Edits to a nanobody against Actinomyces adenosylmethionine decarboxylase

The nanobody covered a surface formed by a helix, a neighbouring strand and the adjoining loops of adenosylmethionine decarboxylase from Actinomyces. All structures and binding outcomes here were predicted by computer, and none was measured.

Target sequence: MRAGICSVTYGFHGAQHDRLNDPGLVHAALVEAAASAGLTAVASTHHAFEPQGLSAVVLLSESHIAAHTWPETGRAYVTLTSCKAMSRRAIEALGEQLAARLGASGVESRAVSLSEEGPR

Starting nanobody: QVQLVESGGGLVQAGGSLRLSCAASGFSIRLAFAAWYRQAPGKEREWVAAIDSSGGSTKYADSVKGRFTISRDNAKNTVYLQMNSLKPEDTAVYYCYVVLTRPYWGQGTQVTVSA

Predicted starting complex, target first:
């Protein structure tokens, strides 16, 4: 059986301070994004920083989605690893969904894909 | 059908303690993020305390650090909020919040702290 993986990193700017420091909002954003990508959440954890900010990780059936937030600068990063291929349109739509949830004014993304079989 | 039922709220004098419980039914919380939120009259709902699925990682709002403790008992499918050294400013409806495959909210329990 071959395995494939797609990993996407999203960078957000201009996000709302109180949203980036709200652990429940951040966890919901991650789980909702995973669901939109057809992935199933199975566990979560987080680490709170002083005076603010958090790292959150949601374990998925075969992958993960994670966030790191800096409320003081309005920046956040989200990484999604998927065992399913994602089109560029799907990657961008997910970034927009996450930006709306975090109250971000902008989002950038970069994707890396690896395949056991590769192109011919 | 997923339900979250809060209990343990009530009227208490400043300096007192209360323990809130949130019993989940219709799913297991053992894999879920859990939190307590509160909403005071005329204010927006705010997070208070959060706990990861294993109970190993917690986060607290600055206004409650050192006074409130979130915990969970996965065998009883229940999340708790121990509230000590209560202040009138803690008066609010407290909501249980759980994220498994999506976010779920309880209906809330009133906490009133008199001077």

Residues are numbered sequentially along each chain, without an antibody numbering scheme. In the starting model, the binder's CDR1 and CDR2 met the strand around target Val42 to His46, while CDR3 faced the helix bearing target Ala28 and Val31. Every edit was to the binder, and each candidate was made from and compared with the parent, the best design up to that point.

1. The first candidate combined Ala32Arg, Phe33Tyr, Asp52Thr and Pro103Gly. Ala32 had grazed target Ser44, and Phe33 had nestled against target Pro23, Gly24, His27 and His46. Asp52 had hydrogen-bonded to target Thr45, and Pro103 had rested on target Ala28. As a result of these edits, much predicted affinity was lost. No reliable pose emerged. Crowding around position 33 or loss of the Asp52 bond may have contributed, but neither was isolated.

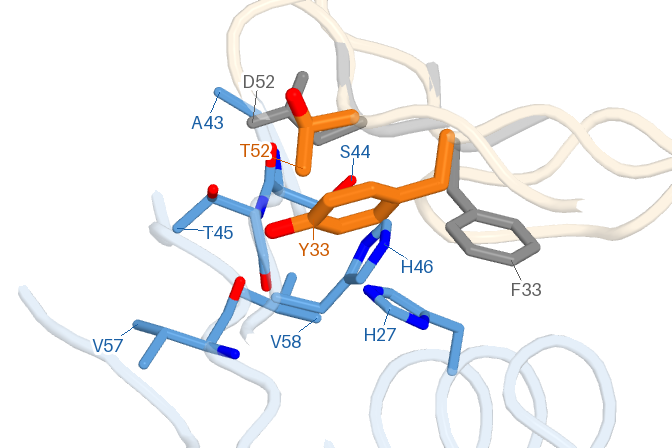
Phe33Tyr and Asp52Thr laid onto the parent's pose near target His27, Ser44, Thr45 and His46, with old side chains gray, new ones orange and target residues blue. Each close-up shows one of several predicted models, with close polar atoms joined by dashes; some don't hold up in repeat predictions, and the text doesn't count them.

2. Leu31Phe replaced a CDR1 leucine that lay against target Val42 and Ala43. Given this edit, the candidate was expected to roughly equal the parent in binding, and it was not kept. The ring only skimmed those residues and target Ser44, and binder Ser57 lost a backbone hydrogen bond to target His46. Extra hydrophobic bulk apparently offered nothing here.

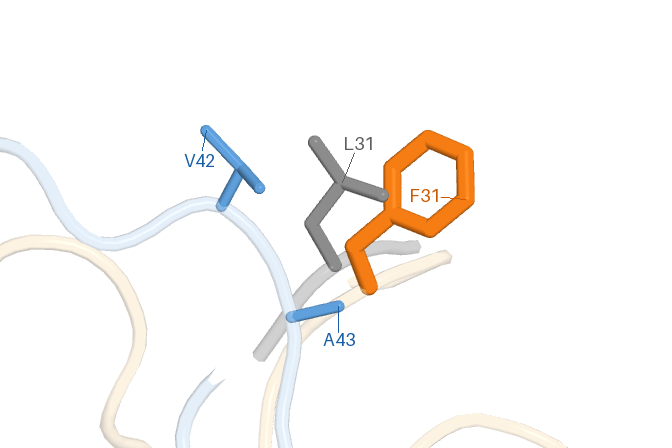
Leu31Phe beside target Val42 and Ala43.

3. Leu31Gly, Ser57Asn and Thr101Gln came together. Leu31 had covered target Val42 and Ala43, Ser57 in CDR2 had hydrogen-bonded to target His46, and Thr101 in CDR3 had brushed target Val31. Predicted engagement improved, and this candidate became the parent. Gly31 made little contact, but Asn57 added a hydrogen bond to target Thr45 and binder Gln101 reached the backbone of target Ala41. The longer amides plausibly helped, although the credit could not be divided.

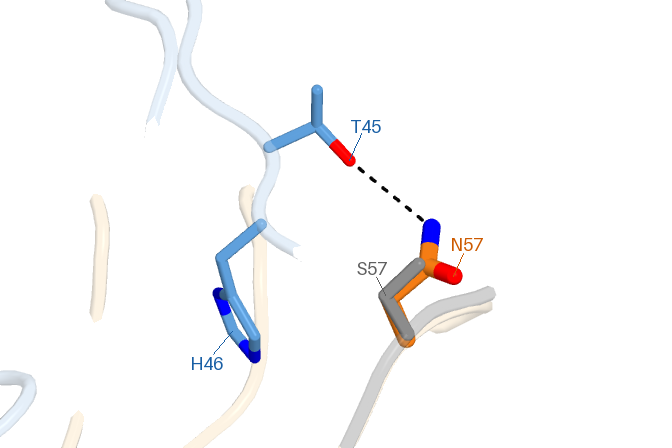
Ser57Asn beside target Thr45 and His46.

4. Pro103Glu changed a CDR3 proline that now touched target Ala28 and Glu32. Predicted affinity was gained, and the edit was carried forward. Glu103 kept the contact with Ala28 and formed a salt bridge with target Arg101, while binder Leu100 settled against target Val42. The new charge pair was the likeliest explanation, though removing proline may also have relaxed the loop.

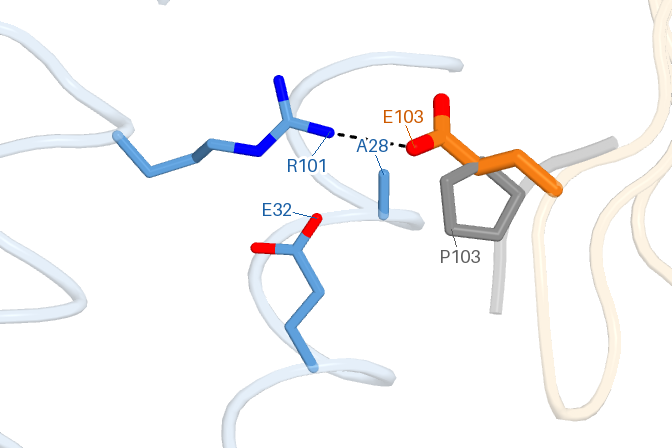
Pro103Glu among target Ala28, Glu32 and Arg101.

5. Ser28Thr altered a CDR1 residue with no lasting target contact. The candidate was expected to bind about as well as the parent, which was retained. Threonine also stayed clear of the target, so its added methyl group presumably had nothing to act on.

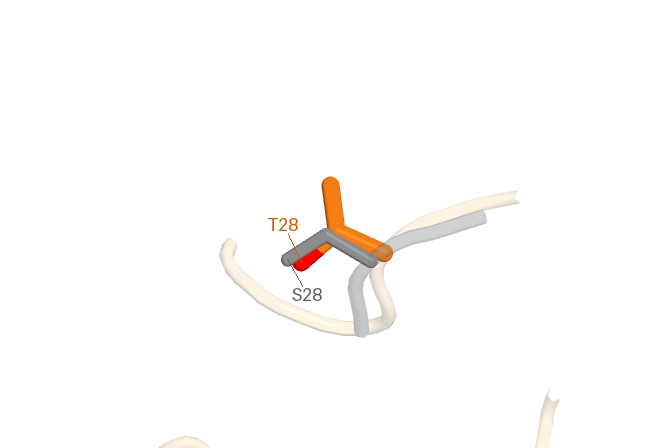
Ser28Thr, with no target residue close enough to be drawn.

6. This candidate carried Lys59Ser, Arg102Gly and Glu103Gln. Lys59 in CDR2 had hydrogen-bonded to target Asn21 and lain across target Pro23, Ala48 and Leu54. Arg102 had grazed target Val31, and Glu103 had paired with target Arg101. Modelled engagement was comparable to the parent's, and the edits were dropped. Ser59 hydrogen-bonded to target His46 and Gln103 to target Glu32, while Gly102 made no steady contact and binder Trp47 lost its bond to target Asn21. The new bonds may have offset the losses, including that of the salt bridge.

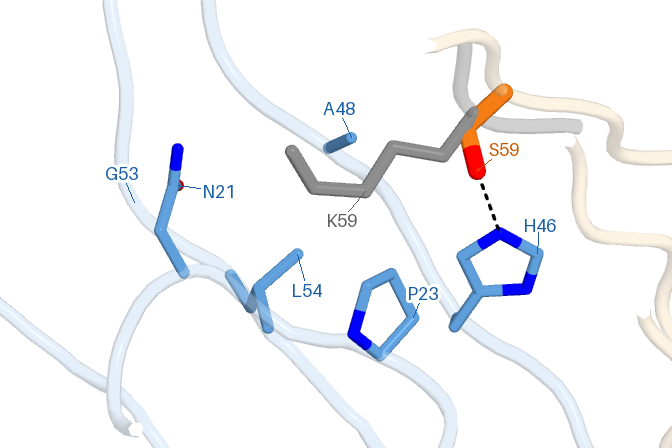
Lys59Ser near target Asn21, Pro23, His46, Ala48 and Leu54.

7. Gly31Leu and Asn57Ser restored two starting residues, alongside Leu100Gln. Gly31 had skimmed the target strand, Asn57 had bonded to target Thr45 and His46, and Leu100 had rested on target Val42. Predicted affinity fell, so the parent stood. Leu31 regained its old contacts and Gln100 bonded to the backbone of Val42, but Ser57 did not reach Thr45. Hydrogen bonds from binder Phe33 to target Ser44 and from binder Gln101 to target Ala41 also disappeared, suggesting a poorer fit along the strand.

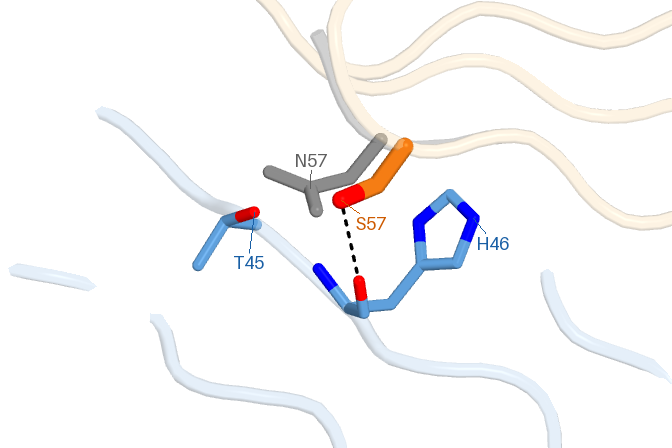
Asn57Ser next to target Thr45 and His46.

8. Arg102Gln removed a positive charge from a CDR3 residue that only brushed target Val31. The candidate was expected to match the parent in binding and was not adopted. Glutamine made the same faint contact, which suggested that the charge mattered little.

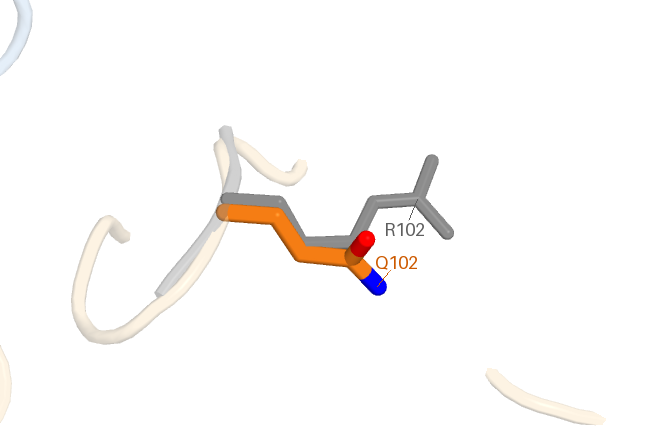
Arg102Gln, with no target residue near enough to appear.

9. Phe33His, Ile51Val and Leu100Asp were introduced together. Phe33 had sat among target Pro23, Gly24, His27 and His46, Ile51 had grazed target His46, and Leu100 had covered target Val42. Predicted engagement was greatly reduced, and the candidate was discarded. No dependable pose was found. Placing polar or charged groups at formerly hydrophobic contacts was a plausible cause, but no single edit could be blamed.

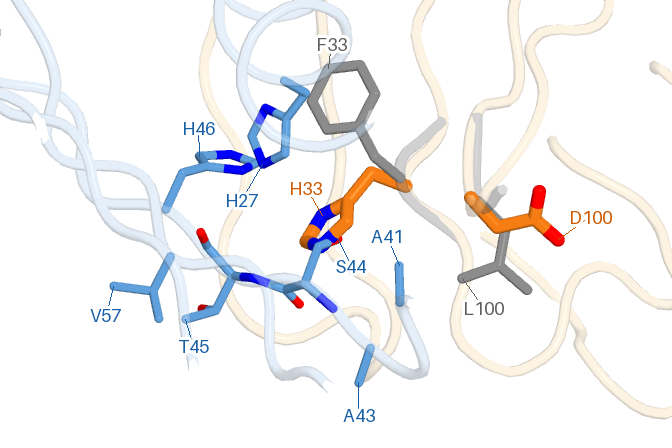
Phe33His and Leu100Asp laid onto the parent's pose near target His27, Ala41, Ser44 and His46.

10. Lys59Tyr exchanged the lysine that ran across target Pro23, Ala48 and Leu54 and bonded to target Asn21. This edit alone cost much of the predicted affinity and was rejected. The model gave no trustworthy pose. A broad, rigid ring probably could not fit where the flexible lysine had.

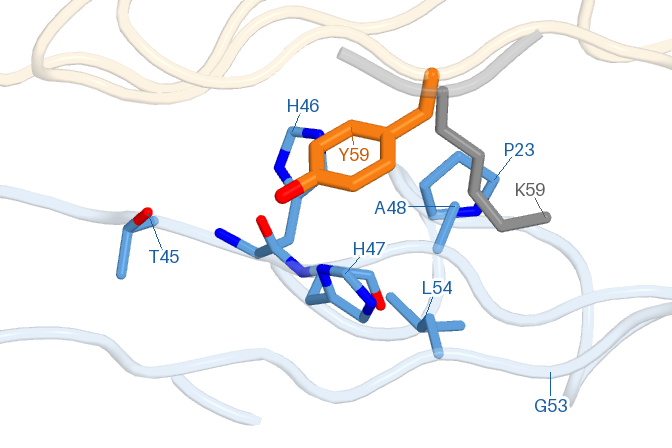
Lys59Tyr laid onto the parent's pose near target Pro23, His46, Ala48 and Leu54.

11. Arg30Ser, Asn57Ser, Leu100Thr and Glu103Pro were combined. Arg30 in CDR1 had no steady contact, whereas Asn57 had bonded to target Thr45 and His46, Leu100 had met target Val42, and Glu103 had paired with target Arg101. The candidate was expected to fall short of the parent in binding and was set aside. Ser30 stayed free, Ser57 lacked the Thr45 bond, and Thr100 merely grazed target Val31 and Ala41. Pro103 gave up the salt bridge, a likely contributor because proline had already fared worse than glutamate there.

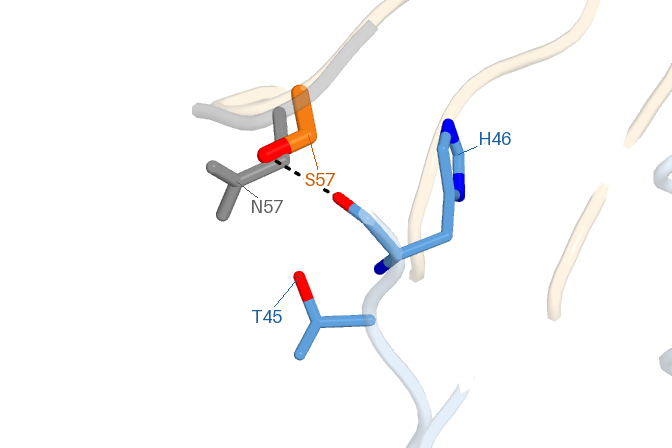
Asn57Ser with target Thr45 and His46.

12. Glu103Lys reversed the charge of the residue that touched target Ala28 and paired with target Arg101. Modelled engagement was reduced, and glutamate was retained. Lys103 formed its own salt bridge with target Glu32, but binder Tyr97 lost its hydrogen bond to the backbone of target Gly24. The two charge pairs were evidently not interchangeable, perhaps because lysine was repelled by Arg101 or shifted CDR3.

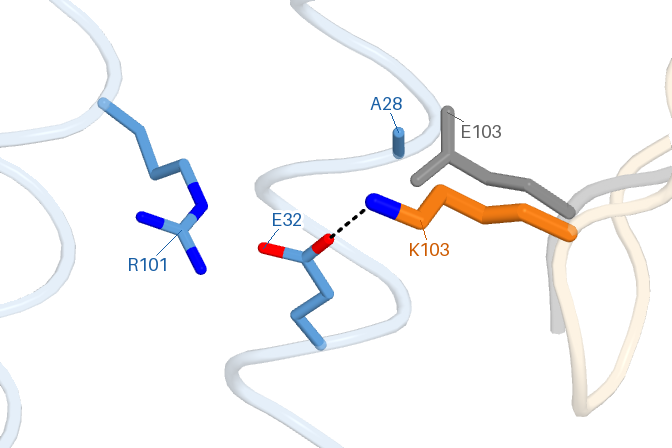
Glu103Lys among target Ala28, Glu32 and Arg101.

13. Phe33Thr shortened the side chain lodged against target Pro23, Gly24, His27 and His46. Predicted affinity dropped sharply, and the parent was unchanged. No credible pose remained. With only this edit present, the result pointed to the ring as an anchor that a small, branched residue could not replace.

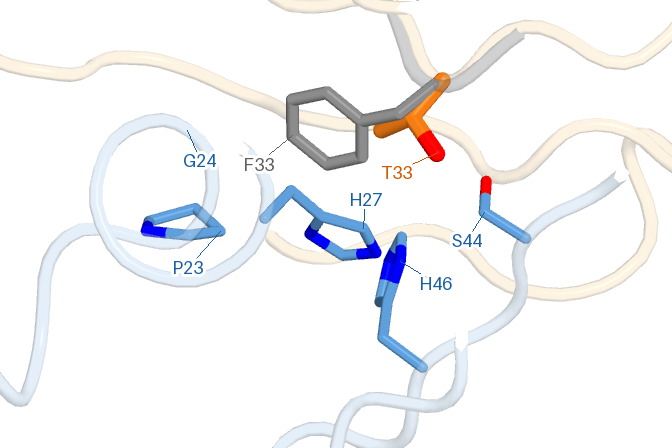
Phe33Thr laid onto the parent's pose near target Pro23, Gly24, His27 and His46.

14. Phe33Leu came with Asn57Ser and Leu100Thr. Phe33 had occupied the same site, Asn57 had bonded to target Thr45 and His46, and Leu100 had lain against target Val42. The candidate was expected to bind far less well than the parent and was not kept. Leu33 still met target Pro23 and His27 but no longer Gly24 or His46, while Ser57 missed Thr45 and Thr100 made only light contact. Those last two edits had accompanied a smaller decline in candidate 11, so incomplete filling by leucine probably added to the loss.

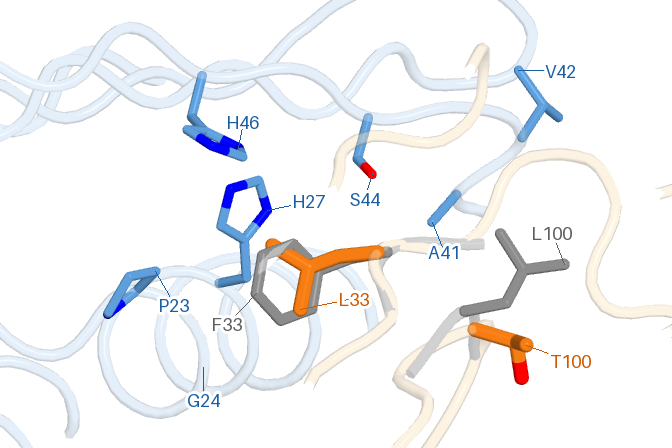
Phe33Leu and Leu100Thr near target Pro23, Gly24, His27, Val42 and His46.

15. This candidate joined Arg30Ser, Lys59Ala, Leu100Gln and Arg102Gln. Arg30 had no steady partner, and Lys59 had spanned target Asn21, Pro23, Ala48 and Leu54. Leu100 had rested on target Val42, and Arg102 had brushed target Val31. Predicted engagement improved, and the candidate became the parent. Ala59 lightly touched target His46 and Ala48, Gln100 and Gln102 stayed at the margin near target Val31, and Ser30 remained free. These sparse contacts did not explain the gain. Relief of crowding at position 59 or removal of positive charge may have helped, but neither was isolated.

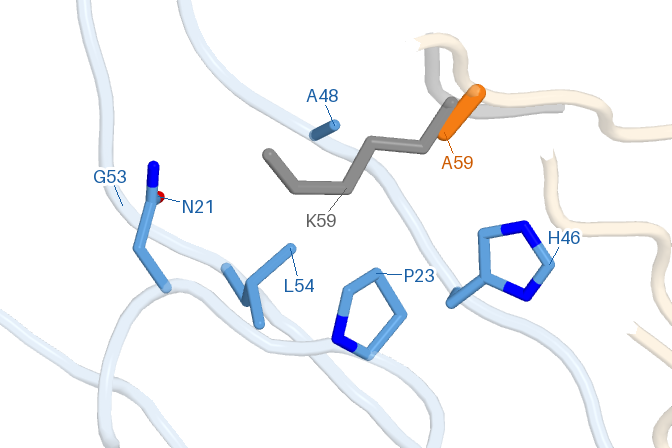
Lys59Ala near target Asn21, Pro23, His46, Ala48 and Leu54.

16. Ala59Gly removed the methyl group that grazed target His46 and Ala48. Predicted affinity was lost, and alanine stayed. Gly59 only brushed His46, and binder Ala50 lost its contact with target Pro23. The methyl may have filled a small space or steadied the CDR2 backbone.

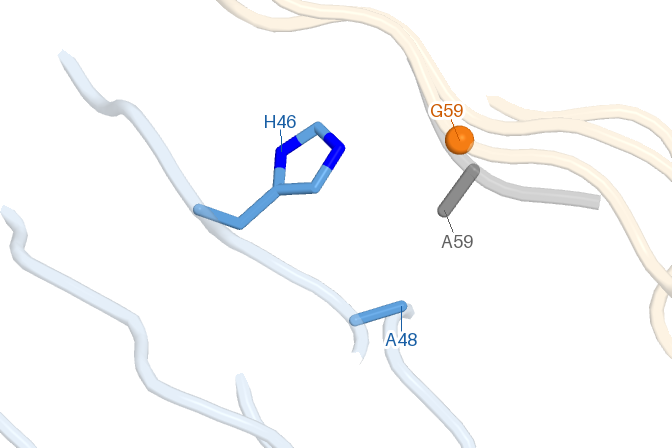
Ala59Gly beside target His46 and Ala48.

Candidate 15 was the best design overall, with a confidently modelled interface and predicted binding far better than that of the start. It carried Arg30Ser, Leu31Gly, Ser57Asn, Lys59Ala, Leu100Gln, Thr101Gln, Arg102Gln and Pro103Glu.

Final nanobody: QVQLVESGGGLVQAGGSLRLSCAASGFSISGAFAAWYRQAPGKEREWVAAIDSSGGNTAYADSVKGRFTISRDNAKNTVYLQMNSLKPEDTAVYYCYVVQQQEYWGQGTQVTVSA

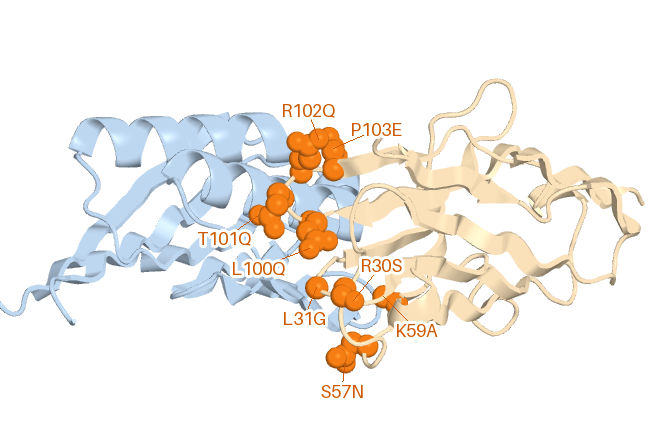
The final complex, with the target pale blue, the binder pale orange and side chains that differ from the start as orange spheres.

Against this target, the predictions favored phenylalanine at binder position 33, filling the site formed by target Pro23, Gly24, His27 and His46. Hydrogen bonds secured the target strand, from binder Asp52 and Asn57 to Thr45, Ser53 to Ser44, and Gln101 to Ala41, though none was tested alone. Binder Tyr37, Trp47 and Tyr97 held target Asp22 to Gly24, binder Val99 met the helix, and binder Lys65 paired with target Glu50, all without being edited.

At binder position 103, the predictions favored glutamate facing target Arg101 over proline or lysine, despite the like charge of target Glu32 nearby. Position 59 suited alanine, with glycine apparently too small and tyrosine too bulky. Positions 28 and 102 tolerated the single edits tried, and position 31 needed no large hydrophobic side chain. The changes to avoid were a rigid ring at 59, a positive charge at 103 and, above all, replacement of Phe33, which accompanied a large predicted loss every time.